Interviewer: The target is a 3-oxoacyl-ACP reductase from Pseudomonadota: MGQLDNQIAFVTGAATGLGRGIALLYAREGADVAILDRNGPGSAQVAEDIEKLGRRSVAIEVDVGDEEAVIAAIADGVQKLGDPDILVNNAGIITVAAMEEMDTKTWDDMLRINLKSVFLCTRAVLPAMRARGYGRIINISSQLAHKGGYGMTHYAAAKAGVIGLTKALAHEVTKDGIAVNAICPGPLDTDMKLPPEWAASKQNDLMIGRQGRVEEIAPTALLLATEAAAFYVGTTFNPNGGDVMI

The starting minibinder is: SRREERREELREFLMEFLEEMMEALGIESDEEKDKVYDRFDEKLAKNHGDLVVAMMQVVLDLMREHGLGDADDLESFAFFFQSLIDEFERENR

Computed backbone of the complex, before any changes:
Amino acid sequence: MGQLDNQIAFVTGAATGLGRGIALLYAREGADVAILDRNGPGSAQVAEDIEKLGRRSVAIEVDVGDEEAVIAAIADGVQKLGDPDILVNNAGIITVAAMEEMDTKTWDDMLRINLKSVFLCTRAVLPAMRARGYGRIINISSQLAHKGGYGMTHYAAAKAGVIGLTKALAHEVTKDGIAVNAICPGPLDTDMKLPPEWAASKQNDLMIGRQGRVEEIAPTALLLATEAAAFYVGTTFNPNGGDVMI
Amino acid sequence: SRREERREELREFLMEFLEEMMEALGIESDEEKDKVYDRFDEKLAKNHGDLVVAMMQVVLDLMREHGLGDADDLESFAFFFQSLIDEFERENR
Repeated sequence: MGQLDNQIAFVTGAATGLGRGIALLYAREGADVAILDRNGPGSAQVAEDIEKLGRRSVAIEVDVGDEEAVIAAIADGVQKLGDPDILVNNAGIITVAAMEEMDTKTWDDMLRINLKSVFLCTRAVLPAMRARGYGRIINISSQLAHKGGYGMTHYAAAKAGVIGLTKALAHEVTKDGIAVNAICPGPLDTDMKLPPEWAASKQNDLMIGRQGRVEEIAPTALLLATEAAAFYVGTTFNPNGGDVMI
Repeated sequence: SRREERREELREFLMEFLEEMMEALGIESDEEKDKVYDRFDEKLAKNHGDLVVAMMQVVLDLMREHGLGDADDLESFAFFFQSLIDEFERENR
């Protein structure tokens, strides 16, 4: 018996990394989970892992910045699993360019994948959430929305836009039993293989002395997905090992 | 000048870093390495001599090509690299 028993979650960017960790945690807590990602094989593997945990899952290959694809993907997930109680907007990309050298395609792609996608996916699930009088929308931003980063003006703008969207949407939907919040993680130590000396250098970057782990962010996404999270309204959660204090 | 000395020190540091990253990614032949150096020079020219942005762009591209292209991997590198540069600058004033 888990904290999300018989709930339905749609998680974008869930084929790898944080999104995968959230999807697996949700399944362990009793949810059925749709995996929405451009990485078809990765999504299929996560869906299989969830079925081994005893829950239903579906893998849906989708570019979350493509309006028609998102409409089709959400409809497919609804047909196979039902309307979602939980939406996690985690899909994103990273590029770097100095302001003067950034072409408009680089800028537009960043906003499309990292910001427009949150709008598209949220718009697609919101009517059913309103009709049921319940929903949880968890938007994955970044600590760079708070502090910026060199060569990352477009990334920071998109991620800060996610926070703005979160706040504004909360005004529209909170009375309908729908909670909307953002998580702004710090850097996460993933499966990247670095030489030992570089791996040690990563440990010196934060007050905690190391980069975080997916297992240290995913529990925040779980809390925000529960009924108990009703009092968290349009705010940010900032697990970052001490890199940014707001 | 002191600015020119700092830039050359930074360049040498970054080229050592790039060499180690290529080795970690399994890029070991002289031919493959030469192609990476050419890509760095191209990025550097395109970015009007910005060593930091050029190096970030090259390494992010290499990571994508070598199975480290998910957003968490790329963000982890970006954070690490910016901190590495900050530390280099503090130590060399």

Where do they meet?

Designer: Binder helix 4 lies among target I94, S142, L144, Y155 and P187. Helix 3 covers target V96 and Y150, and helix 1 meets target W198. All structures and binding effects here are computed estimates that only experiments could confirm.

Interviewer: Take V53→S/Q57→H/F79→L. Binder V53 touches target A97 and Y150, Q57 hydrogen-bonds to target V96's backbone, and F79 meets target Q143, L144 and P187. Does the binder become less sticky?

Designer: Yes, far less, by prediction. The mutant has no reliable placement, so contacts cannot identify the cause.

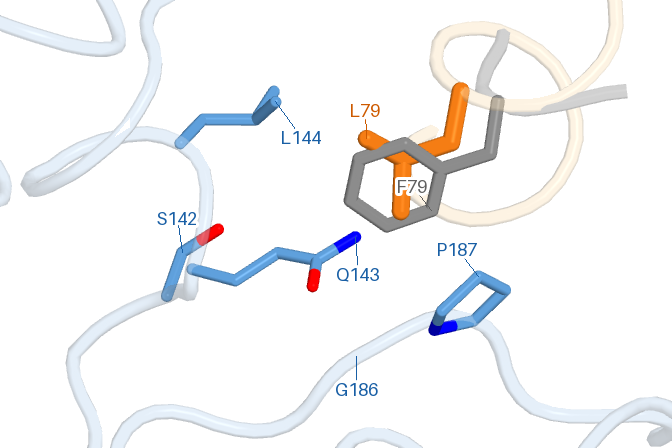
F79→L near target Q143, L144 and P187, with the old side chain gray, the new orange and target residues blue. Each close-up shows one of several predicted models, with close polar atoms joined by dashes; some don't hold up in repeat predictions, and the text doesn't count them.

Interviewer: Binder L60 and L74 rest against target V96 and I94, respectively. Does L60→A/L74→E damage binding?

Designer: It does; predicted binding suffers badly. A60 loses steady contact, while E74 stays against I94. Shrinking one leucine and charging the other probably suits this greasy patch poorly.

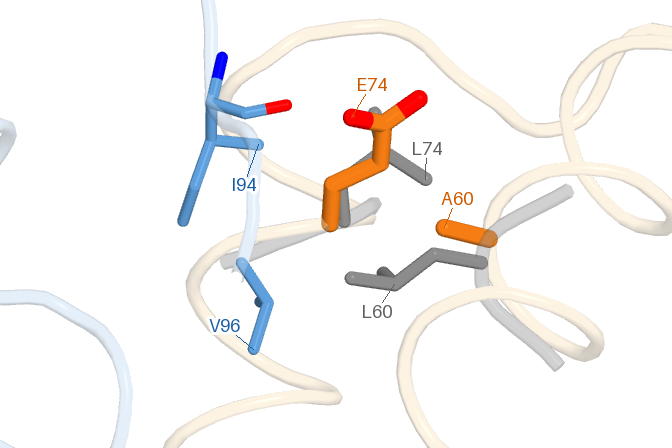
L60→A/L74→E beside target I94 and V96.

Interviewer: Binder M63 touches target M192, and S76 hydrogen-bonds to target Q211 and L188's backbone. What's the likely effect of M63→R/S76→Y?

Designer: Likely a loss in binding. R63 adds a bond to M192's backbone, but Y76 trades both serine bonds for packing, perhaps a poor exchange.

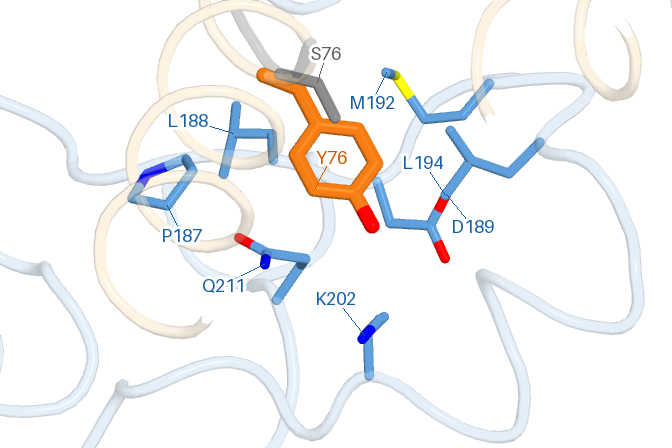
S76→Y among target L188, M192 and Q211.

Interviewer: Next is K35→E/M56→K/D70→S. Binder K35 makes no lasting contact, M56 touches target V96, and D70 hydrogen-bonds to target T16. Would this bind less well than the running best?

Designer: Yes, much less well, as modelled. K56 reaches target Y150's backbone, but binder Q82 loses its bond there, and S70 only grazes T16. Charge beside hydrophobic V96 may also hurt.

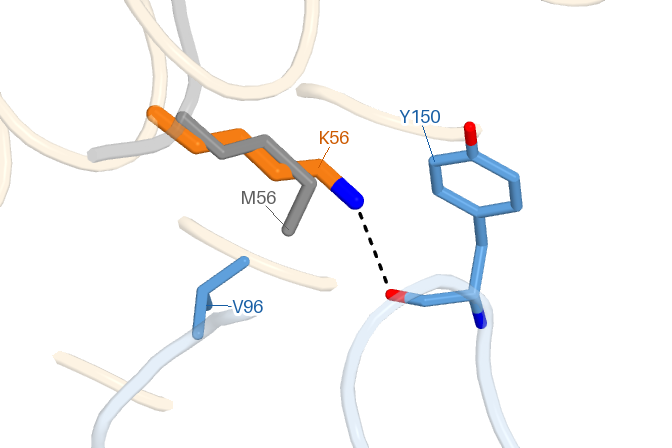
M56→K near target V96 and Y150.

Interviewer: Binder L60 touches target V96, and D73 hydrogen-bonds to target T190. With L60→M/D73→N, is the binder less sticky?

Designer: No, it is predicted to be stickier, and this becomes the running best. M60 keeps V96, N73 rests against T190, and binder S83 gains a bond to target D205. Removing a charge near target D191 may help, though neither change is isolated.

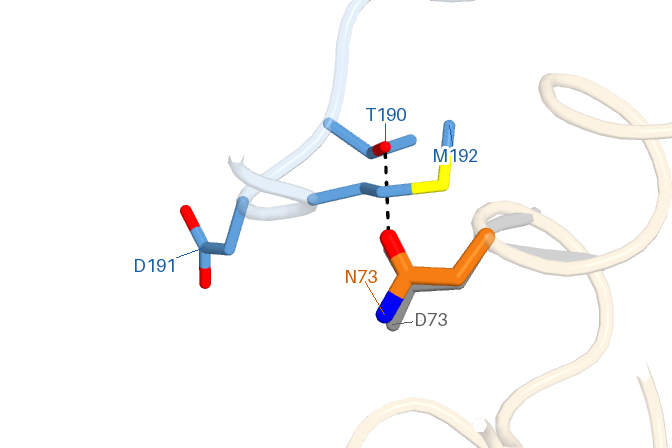
D73→N beside target T190, D191 and M192.

Interviewer: Binder D50 hydrogen-bonds to target Y150, Q82 now just brushes it, and L84 touches target W198. Does D50→A/Q82→K/L84→I harm binding?

Designer: It does, severely, in the prediction. I84 keeps W198, but neither A50 nor K82 holds on to the target. A weaker grip around Y150 is a plausible cause.

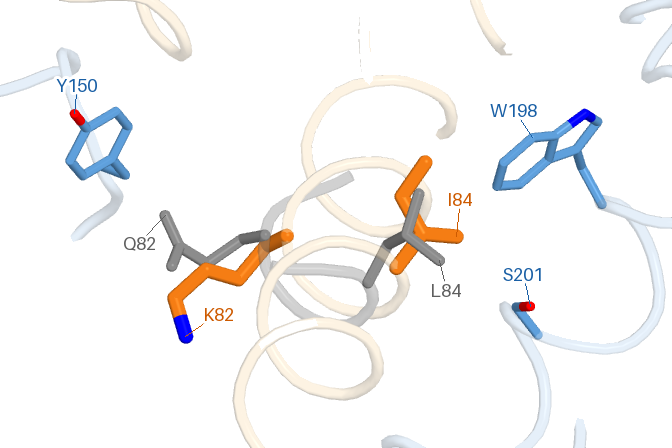
Q82→K/L84→I near target Y150 and W198.

Interviewer: Consider H48→K/A71→V/F79→E. Binder H48 hydrogen-bonds to target E101, A71 skims target G92 and I94, and F79 lies against target Q143, L144, G186 and P187. What should we expect?

Designer: Likely a gain in binding, making this the running best. K48 forms a salt bridge with E101, and V71 nestles against target G92 and I93. E79 bonds to Q143 and pairs with target K147, despite nearby target D243. Matched charges and a closer fit probably share the credit.

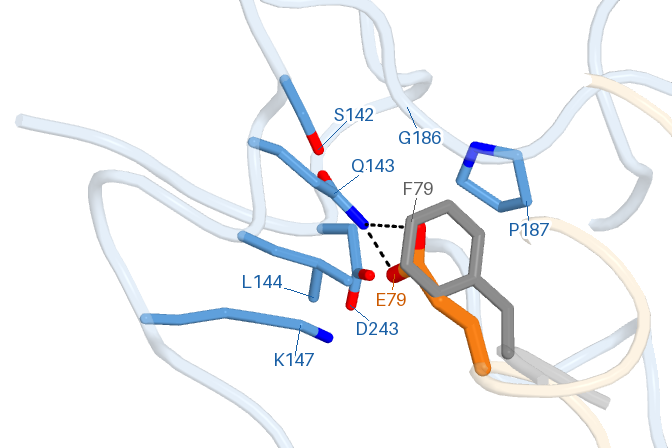
F79→E among target Q143, L144, K147 and D243.

Interviewer: Binder N47 grazes target E101, A78 touches target M152, and E87 has no stable partner. Would N47→D/A78→L/E87→D bind less well?

Designer: No, about as well, by prediction, so it isn't kept. L78 additionally reaches target I94 and V96. D87 pairs with target K202 but approaches target D205, where repulsion may offset the gains.

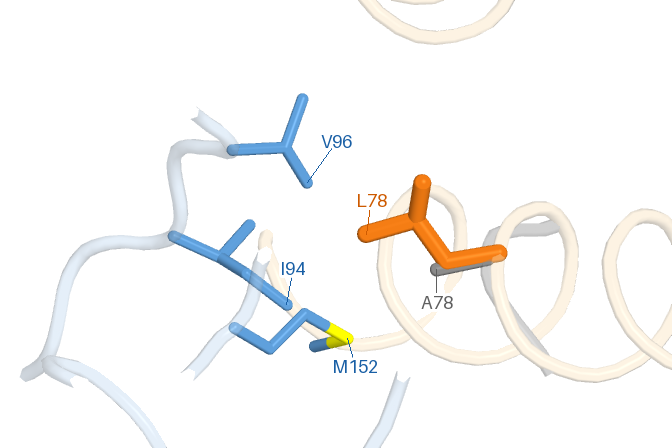
A78→L beside target I94, V96 and M152.

Interviewer: Now M56→G/E75→K/F77→N. Binder M56 covers target V96, E75 hydrogen-bonds to target S142 and Y155, and F77 brushes target M192. Is it less sticky?

Designer: Yes, the computed drop is large. G56 lets go of V96, and K75 keeps S142 but loses Y155. Binder E79's bridge to target K147 also disappears. Both lost packing and the charge reversal could contribute.

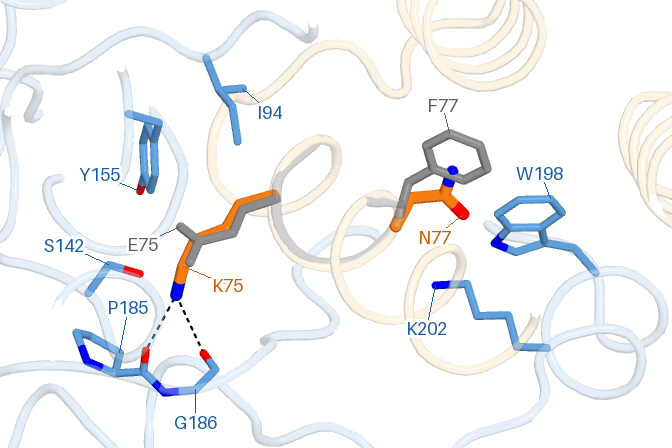
E75→K/F77→N near target S142, Y155, W198 and K202.

Interviewer: Binder F13 and F80 both touch target W198, and F80 also meets target L194 and K202. Does F13→M/F80→E damage binding?

Designer: It doesn't; predicted binding is stable, and the running best stays. Both positions leave W198, but E80 bonds to target Q211 and binder E79 pairs with K202, possibly compensating.

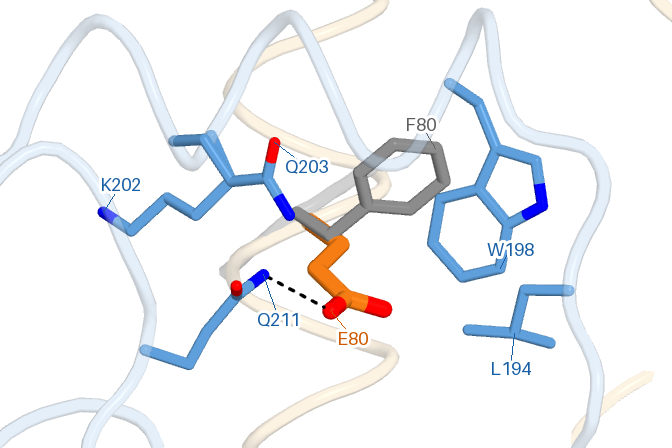
F80→E near target L194, W198, K202 and Q211.

Interviewer: Binder V53 touches target Y150, E79 pairs with target K147, and S83 bonds to target D205. What's the likely effect of V53→F/E79→Q/S83→A?

Designer: Likely no real difference in binding, so it is set aside. F53 spreads onto target A97, A98 and G151, while Q79 still bonds to target Q143. The added packing may balance the lost salt bridge and the lost bonds from binder S83 and D50.

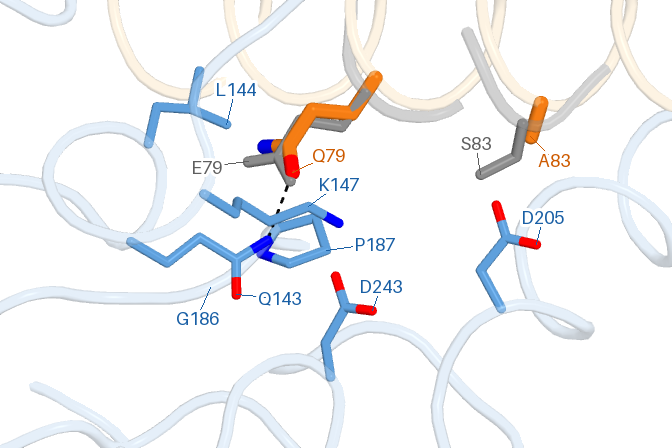
E79→Q/S83→A near target Q143, K147 and D205.

Interviewer: Binder D50 bonds to target Y150, R64 bonds to target I94's backbone, and D70 skims target T16 and G17. Would D50→V/R64→F/D70→F bind less well than the running best?

Designer: Yes, far less well, according to the prediction. No dependable binding arrangement emerges. These hydrophobic side chains cannot make the old hydrogen bonds, but that explanation is tentative.

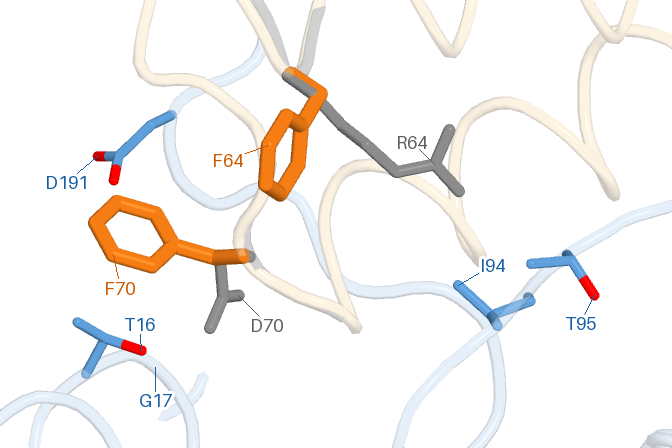
R64→F/D70→F overlaid on the earlier design's pose, near target T16, G17 and I94.

Interviewer: Binder L74 touches target I94, and F80 meets target L194, W198 and K202. Does L74→T/F80→I make it less sticky?

Designer: No, about equally sticky, as modelled, and it isn't carried forward. T74 keeps I94, while I80 loses W198 but retains the other two. Both positions seem to tolerate smaller side chains.

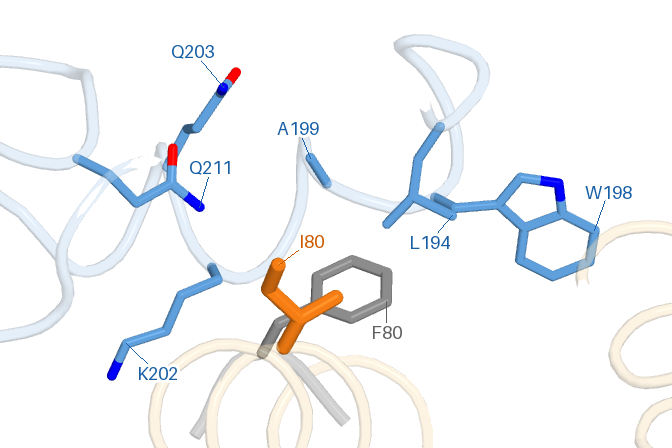
F80→I near target L194, W198 and K202.

Interviewer: Take K48→Y/Q57→E/E75→K. Binder K48 pairs with target E101, Q57 bonds to target V96's backbone, and E75 bonds to target S142 and Y155. Does binding suffer?

Designer: It does, and the predicted loss is large. Y48 and E57 keep contact but lose those interactions, and K75 touches only target I94. Binder E79 again loses target K147, suggesting that lysine at 75 unsettles this polar network.

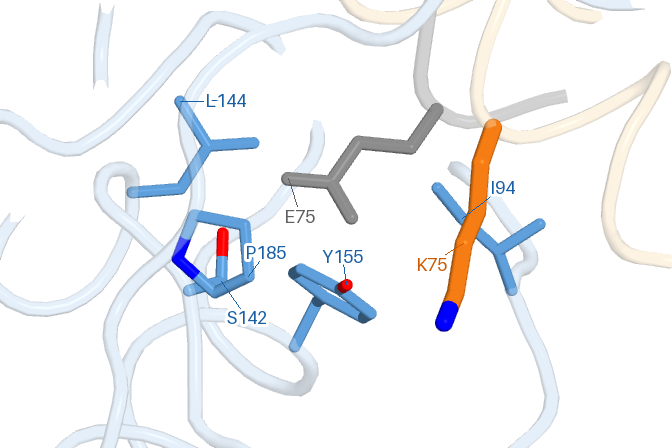
E75→K among target I94, S142 and Y155.

Interviewer: Binder F80 meets target L194, W198 and K202, Q82 bonds to target Y150's backbone, and E87 lacks a steady partner. What would F80→N/Q82→M/E87→D do?

Designer: Likely little to binding, so the running best stands. M82 touches Y150 without the bond, and N80 gives up L194 and W198. New bonds from N80 to target Q211 and D87 to target S201 may compensate.

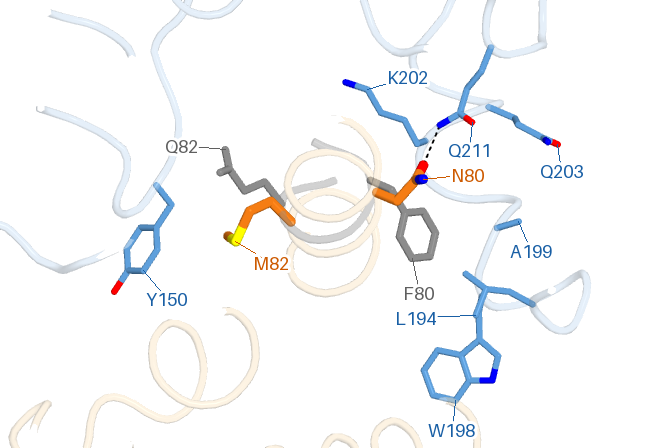
F80→N/Q82→M near target Y150, K202 and Q211.

Interviewer: Which design is best overall?

Designer: The one carrying H48→K/L60→M/A71→V/D73→N/F79→E, with a confidently modelled interface and far better predicted binding than the start: SRREERREELREFLMEFLEEMMEALGIESDEEKDKVYDRFDEKLAKNKGDLVVAMMQVVMDLMREHGLGDVDNLESFAEFFQSLIDEFERENR

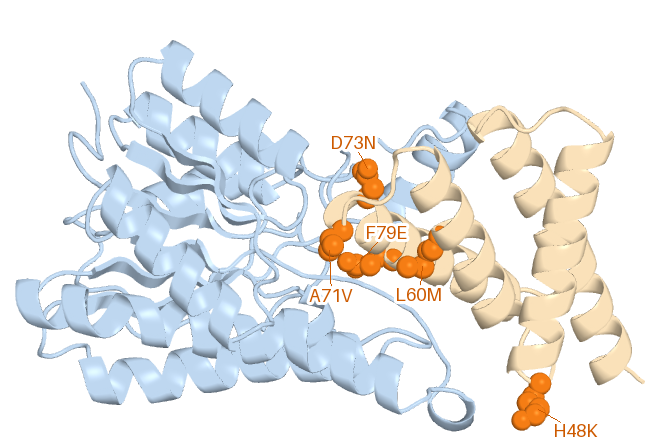
The final complex, with the target pale blue, the binder pale orange and changed side chains as orange spheres.

Interviewer: What does this target want from a binder?

Designer: The predictions favor hydrophobic side chains at binder 56, 60 and 71 along target G92 to V96, and glutamate at 75 facing target S142 and Y155. They favor lysine at 48 opposite target E101, asparagine at 73 beside target T190, and glutamate or glutamine at 79 for target Q143. The best design also keeps hydrogen bonds from binder D50, Q57, R64 and S76, while position 80 accepts varied chemistry.

The predictions disfavor lysine at 75, tiny residues at 56 or 60, charge at 56 or 74, and large aromatics at 64, 70 or 76. Every mutant combines changes, so these single-position preferences remain inferences.